The target is an HTH arsR-type domain-containing protein from Archaea, or possibly one domain of it.

Target sequence: MIRMLKEAYHPNAFLSDLRNIRLGLTARTKILNFLEEKSQADAKTIAKGTGLHYGVVIHHLKLLEAEKIVERKGKRPHVWLLTGLGQKRLKY

Starting minibinder sequence: QSIEERIERLLRLMEKADDISSFFTLVEKIQIIDPKLSKEIIKRIIKIFRKKFPDENIDSLKQILGI

Modelled complex:
């Protein structure tokens, strides 16, 4: 368990307000890594870049937004980006 | 309350879910209770999803379910 969590998941993929399941951690990690690399993107671009379907991307973006890890800006289509809190991760 | 009764309650809530994200949250709650979802439960989830969200791509649900 610990060894599998060490390399596979982004620290901010772990949500505090719900129990995290492996598939959700994987999906949120892909989204967070994509936004760190691309700075900002709409949900269609995130879906294309992560291999997640649009509905899955929207679902996890809403969960991350509720914990203030990401935010949306502009009008439709919304552009999603990491907040200051979402940009924090443990460096080693 | 038995695992089966908890799952039945969540399935009934799925029938009333207002949007896809709320539906997926309920699917994830079932996965937490019973990570080895039976094919019967999966078929019921798919049936409810198709009825409520007929224009939505089923592949989104498949990704949530891991199938």
């Amino acid at each position: 368990m610990i060894r599998m969590l060490k390399e596979a998941y982004h620290p901010n993929a772990f949500l505090s307000d719900l129990r995290n399941i492996r598939l959700g951690l994987t999906a949120r990690t892909k989204i967070l890594n994509f936004l760190e690399e691309k700075s900002q993107a709409d949900a269609k671009t995130i879906a294309k870049g992560t291999g997640l379907h649009y509905g899955v991307v929207i679902h996890h973006l809403k969960l991350l937004e509720a914990e203030k890890i990401v935010e949306r800006k502009g009008k439709r289509p919304h552009v999603w980006l990491l907040t200051g809190l979402g940009q924090k991760r443990l460096k080693y | 309350q038995s695992i089966e009764e908890r799952i039945e309650r969540l399935l009934r809530l799925m029938e009333k879910a207002d949007d896809i994200s709320s539906f997926f949250t309920l699917v994830e709650k079932i996965q937490i209770i019973d990570p080895k979802l039976s094919k019967e439960i999966i078929k019921r989830i798919i049936k409810i999803f198709r009825k409520k969200f007929p224009d939505e791509n089923i592949d989104s649900l498949k990704q949530i379910l891991g199938i």

All structures and binding outcomes here are predictions from modeled complexes of target and binder, not measurements.

## Trial 1: S21->D and E28->Q

Are the binder mutations S21->D and E28->Q, taken together, harmful or helpful?

Result: Very harmful to predicted binding. The starting design remains the parent, the best design so far and the basis for the next trial.

In the parent, both helix 2 residues pack against and hydrogen-bond to target H59, and E28 also touches target I21. The variant cannot be placed reliably on the target. Disturbing the bonds around H59 is a plausible cause, though neither mutation can be singled out.

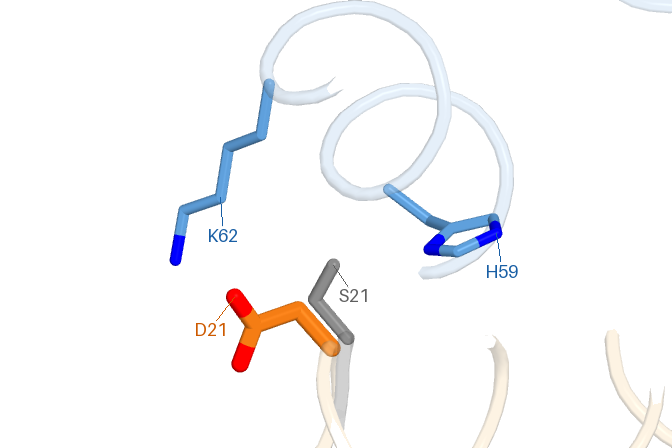
S21->D near target H59 and K62, with the variant laid onto the parent's pose, the old side chain gray, the new one orange and target residues blue. Each close-up shows one of several predicted models, with close polar atoms joined by dashes; a bond that most other predictions lack is treated as absent in the text.

## Trial 2: F24->L

Is there any binding benefit from F24->L?

Result: None. It is predicted to be a major liability and is dropped.

Binder F24, in helix 2, rests against target H59. With leucine, the model finds no convincing bound arrangement. Both residues are hydrophobic, so the histidine probably needs the broad, flat face of an aromatic ring beside it.

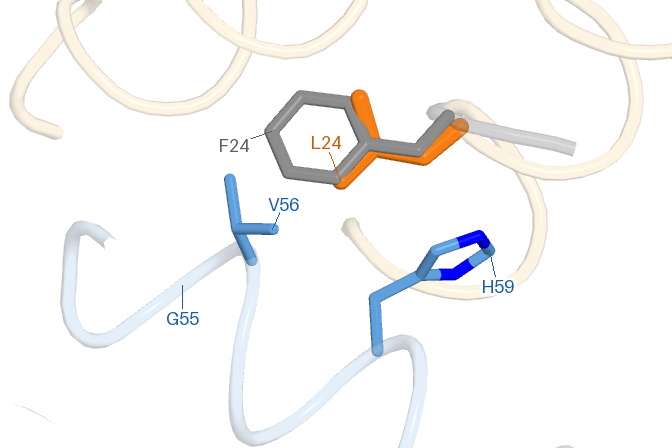
F24->L with target G55, V56 and H59.

## Trial 3: D59->G

True or false: D59->G would boost the binder's affinity for the target.

Result: True; predicted affinity rises sharply, and this variant becomes the parent.

Binder D59, in helix 4, packs against target H53, whereas glycine only grazes it. Binder Q63 also loses its contact with target V56. These reduced contacts do not explain the gain, though removing a poorly accommodated charge might.

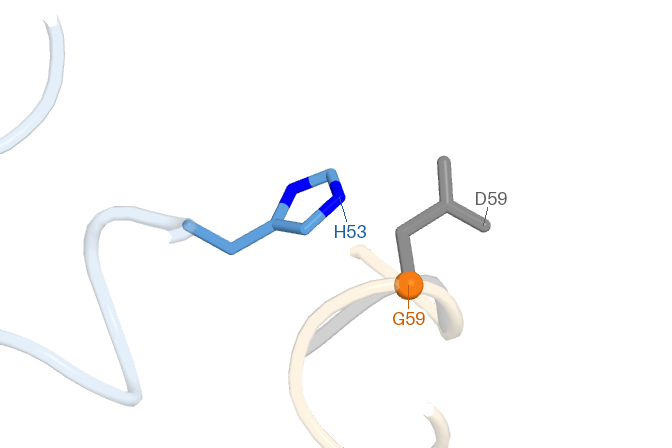
D59->G beside target H53.

## Trial 4: D19->T and G66->D

Is the variant with D19->T and G66->D predicted to bind more strongly?

Result: No, it is predicted to bind far more weakly, so the parent stays.

Both positions lie in binder loops. D19 forms a salt bridge with target K62, while threonine keeps no lasting contact. G66 only brushes target L23, and aspartate presses against it. Losing an ion pair and setting a charge against leucine could each be costly.

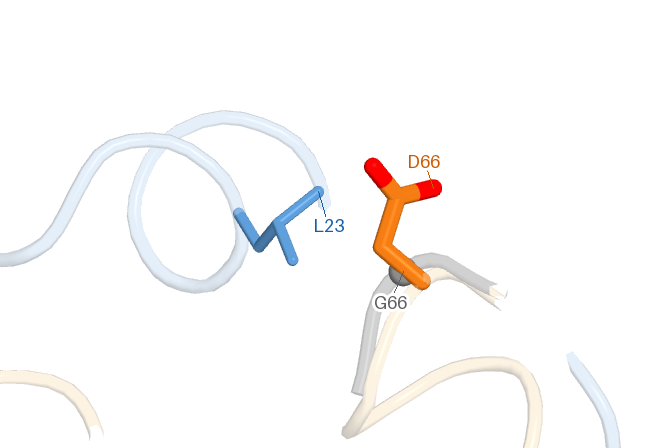
G66->D beside target L23.

## Trial 5: I32->A and N57->Y

Imagine a binder that differs from the parent only by I32->A and N57->Y. How would its affinity compare?

Result: Predicted affinity is higher, and both mutations are carried forward.

In binder helix 2, I32 touches target R19 and I21, while alanine retains only R19. In helix 4, N57 hardly reaches target H53, but tyrosine lies against target G55, whose lack of a side chain leaves room for a ring. Binder S60 also gains contact with G55, and Q63 regains target V56. The two mutations share the credit. The salt bridge from binder D19 to target K62 disappears, so it seems dispensable here.

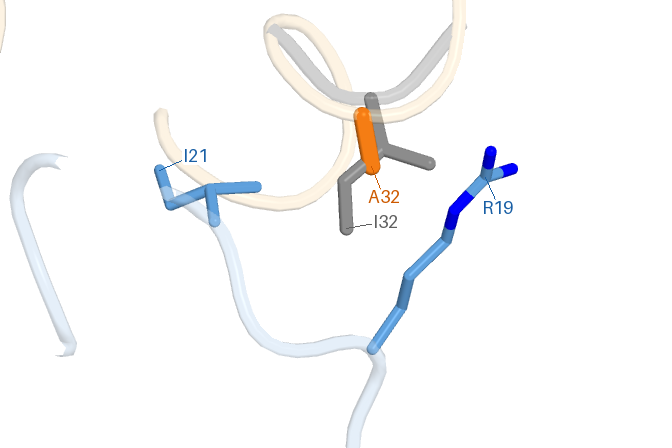
I32->A with target R19 and I21.

## Trial 6: F24->K and S60->M

Is binding impaired by F24->K together with S60->M?

Result: Yes, severely, according to the prediction. Neither mutation is kept.

In the parent, binder F24 covers target G55 and H59, and S60 in helix 4 packs against G55 and hydrogen-bonds to its backbone. The variant has no dependable pose. Given trial 2, losing the ring may be enough to explain this, although methionine could also crowd the surface.

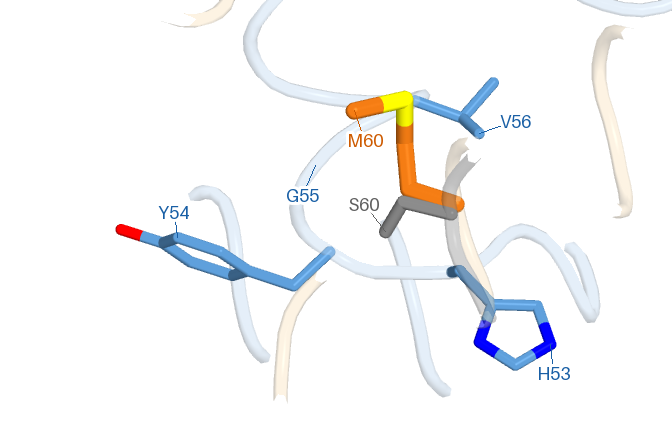
S60->M, with the variant laid onto the parent's pose, near target H53, Y54, G55 and V56.

## Trial 7: A32->M

Is A32->M harmful or helpful?

Result: Harmful, the model suggests, so alanine stays.

Binder A32 touches target R19. Methionine keeps that contact and reaches target I21, as the original isoleucine did. The extra contact brings no reward, perhaps because a long, flexible side chain fits awkwardly against this target loop.

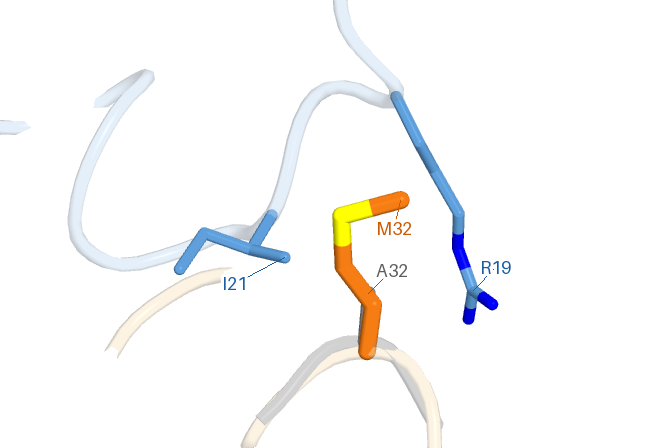
A32->M with target R19 and I21.

## Trial 8: S60->A

Does S60->A bring any binding benefit?

Result: No predicted benefit and no harm. The parent is unchanged.

Alanine gives up the serine's hydrogen bond to the backbone of target G55 but packs against G55 and H53. Binder E56 gains a backbone hydrogen bond to target H53 and Y57 gains contact with it, while F24 loses contact with G55. These shifts may offset one another, and the hydroxyl appears optional.

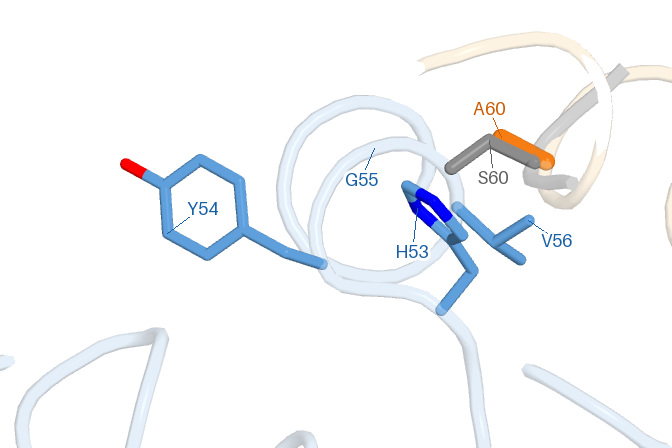
S60->A with target H53, Y54, G55 and V56.

## Trial 9: Q31->F

True or false: Q31->F would raise the binder's affinity.

Result: False; predicted affinity falls steeply, and glutamine is retained.

Binder Q31, in helix 2, packs against target I21, and so does phenylalanine. The contacts therefore leave the loss unexplained. A rigid, bulky ring may fit poorly here, even beside a hydrophobic partner.

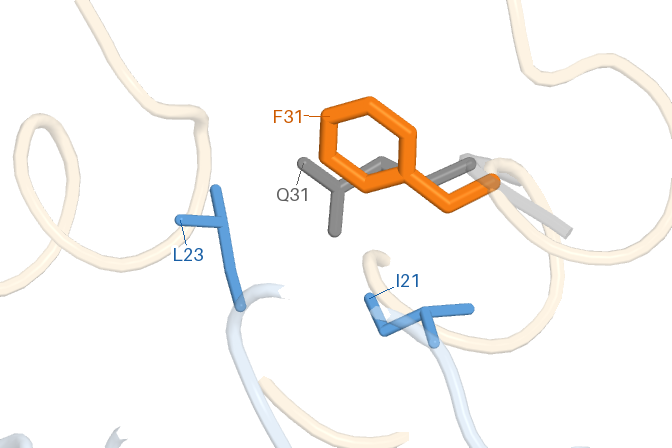
Q31->F with target I21 and L23.

## Trial 10: G59->S

Is the G59->S variant predicted to bind more strongly?

Result: No, it appears comparable in the model, and the parent keeps glycine.

Where binder G59 only skims target H53, serine packs against it and forms a hydrogen bond. That bond may merely replace one made with water. Since both residues fare better than the original aspartate, the position seems to suit something small and uncharged.

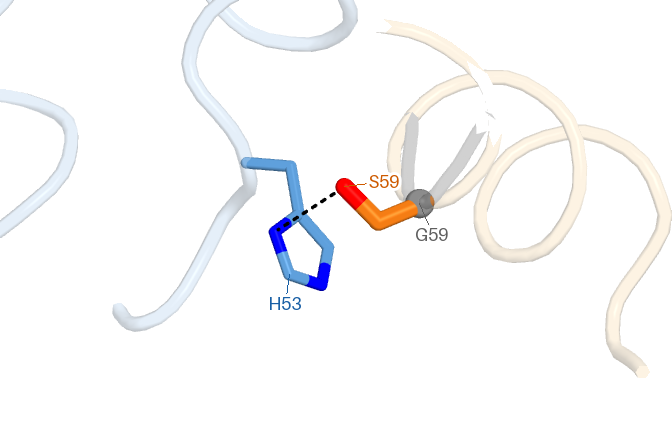
G59->S beside target H53.

## Trial 11: A32->S and G66->H

Suppose the parent changes only by A32->S and G66->H. How would its affinity compare?

Result: Predicted affinity is much lower, and both mutations are discarded.

Serine loses the contact that binder A32 makes with target R19 and only grazes target I21. Histidine packs against target L23, which binder G66 scarcely meets. Serine favors helices less than alanine does, and the binder loop may need glycine's flexibility. Either could account for the drop.

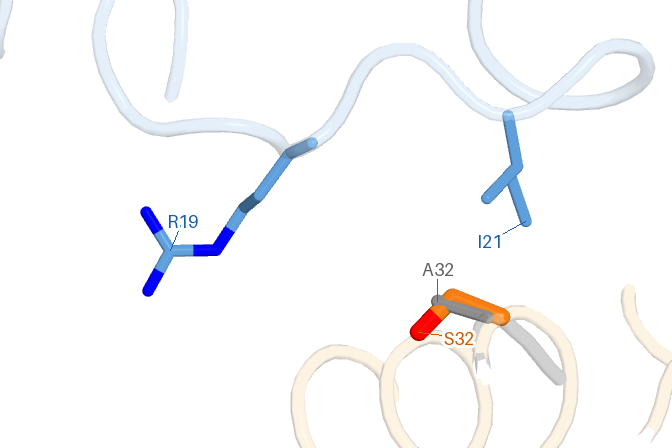
A32->S with target R19 and I21.

## Trial 12: S21->H

Is binding impaired by S21->H?

Result: Not at all; predicted binding is enhanced, and this variant becomes the parent.

Binder S21 already packs against target H59 and hydrogen-bonds to it. Histidine preserves those interactions, adds a hydrogen bond to the backbone of H59, and extends to target K62 and L63. Its polar ring probably helps by covering more of the target helix while still supplying hydrogen bonds.

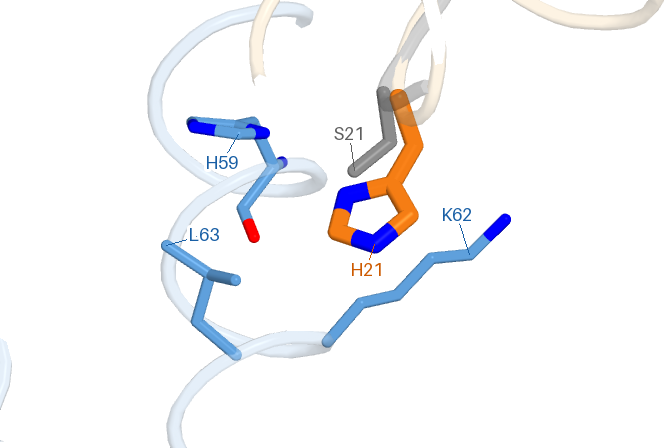
S21->H with target H59, K62 and L63.

## Trial 13: S60->D

Is S60->D harmful or helpful?

Result: Neither, by this prediction, so serine stays.

Aspartate keeps the hydrogen bond to the backbone of target G55 but packs against target H53 instead. Binder F24 and Y57 also lose contact with G55. Together with trial 8, this suggests that binder position 60 accepts various compact side chains, even a charged one.

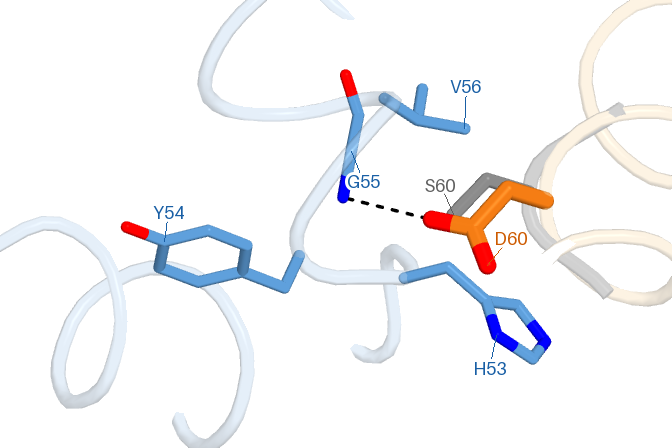
S60->D with target H53, Y54, G55 and V56.

## Trial 14: Q63->E

Is there any binding benefit from Q63->E?

Result: No gain and no loss are predicted, and the parent stands.

Binder Q63, in helix 4, hydrogen-bonds to the backbone of target G51 and H53 and packs against L52, H53 and V56. Glutamate still packs against L52 and V56 and bonds to the H53 backbone. Lacking an amide donor, it loses the G51 bond, but it gains one to the H53 side chain. The exchange looks roughly even.

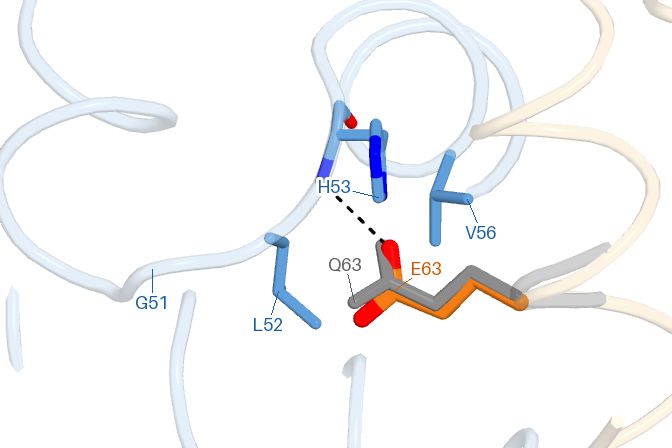
Q63->E with target G51, L52, H53 and V56.

## Trial 15: G59->Q and G66->I

True or false: G59->Q with G66->I would boost the binder's affinity.

Result: False; computed affinity drops heavily, and both glycines remain.

Glutamine packs against target H53, which binder G59 only skims. Isoleucine merely brushes target I21 and L23, adding little over glycine, and binder Y57 loses contact with target G55. Bulk at binder position 59 could displace helix 4, or isoleucine could strain the loop. The pairing leaves this open.

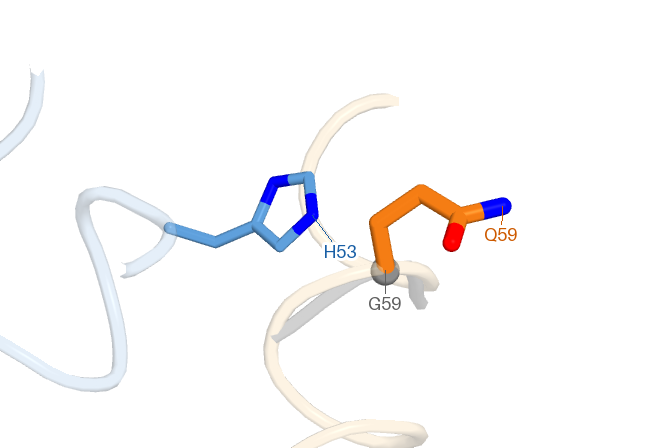
G59->Q beside target H53.

## Trial 16: H21->D

Is the H21->D variant predicted to bind more strongly?

Result: No, it is predicted to bind more weakly, so histidine is kept.

Aspartate packs against target K62 and forms a salt bridge with it, but gives up the histidine's contacts with target H59 and L63. Binder F24 also loses contact with target G55. The ion pair apparently cannot make up for the lost packing and hydrogen bonds.

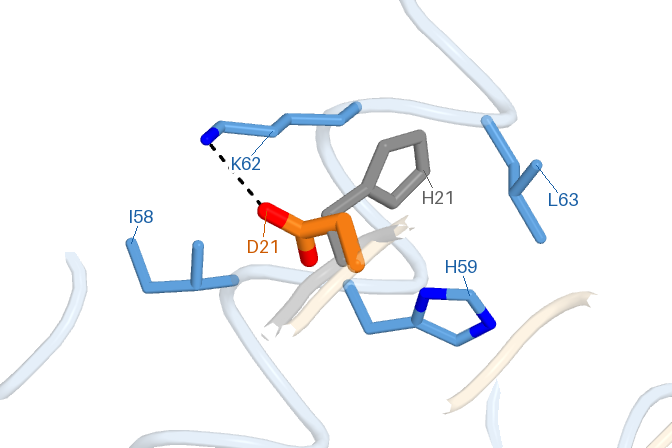
H21->D with target I58, H59, K62 and L63.

## What the target wants

The best design comes from trial 12 and carries S21->H, I32->A, N57->Y and D59->G. Its interface is modeled with confidence, and it is predicted to bind far better than the starting design.

Final sequence: QSIEERIERLLRLMEKADDIHSFFTLVEKIQAIDPKLSKEIIKRIIKIFRKKFPDEYIGSLKQILGI

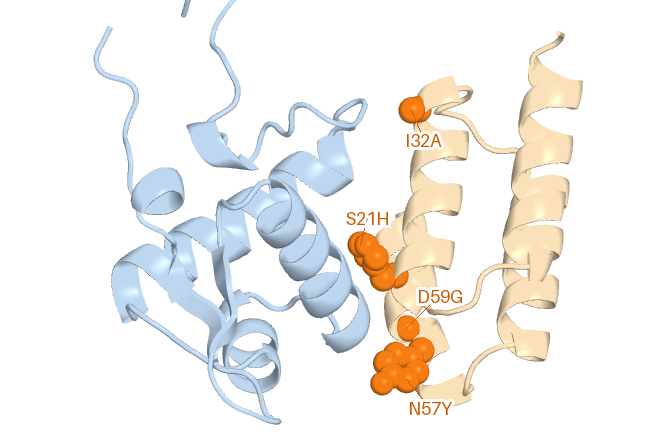
The final complex, with the target pale blue, the binder pale orange and side chains that differ from the start as orange spheres.

The predictions favor a binder whose helix 2 surrounds target H59, with histidine at 21 for hydrogen bonds and packing, and phenylalanine at 24 for its aromatic face. Binder E28 also bonds to H59, though it is never changed alone. Against the target's R19 and I21 loop, they favor glutamine over phenylalanine at binder position 31, and alanine over methionine at 32.

Binder helix 4 covers the target from G51 to V56. The favored design places Y57 on target G55, although that mutation is never isolated, and the untested I64 on target V56. Binder position 59 does best small and uncharged, 60 accepts serine, alanine or aspartate, and 63 accepts glutamine or glutamate.

The predictions argue against aspartate at binder positions 21 and 59, losing the ring at 24, and adding bulk at 31 or 32. Binder G66 is safest left alone, since every variant replacing it fares far worse, though always alongside another mutation. An added contact or salt bridge does not by itself mean stronger predicted binding.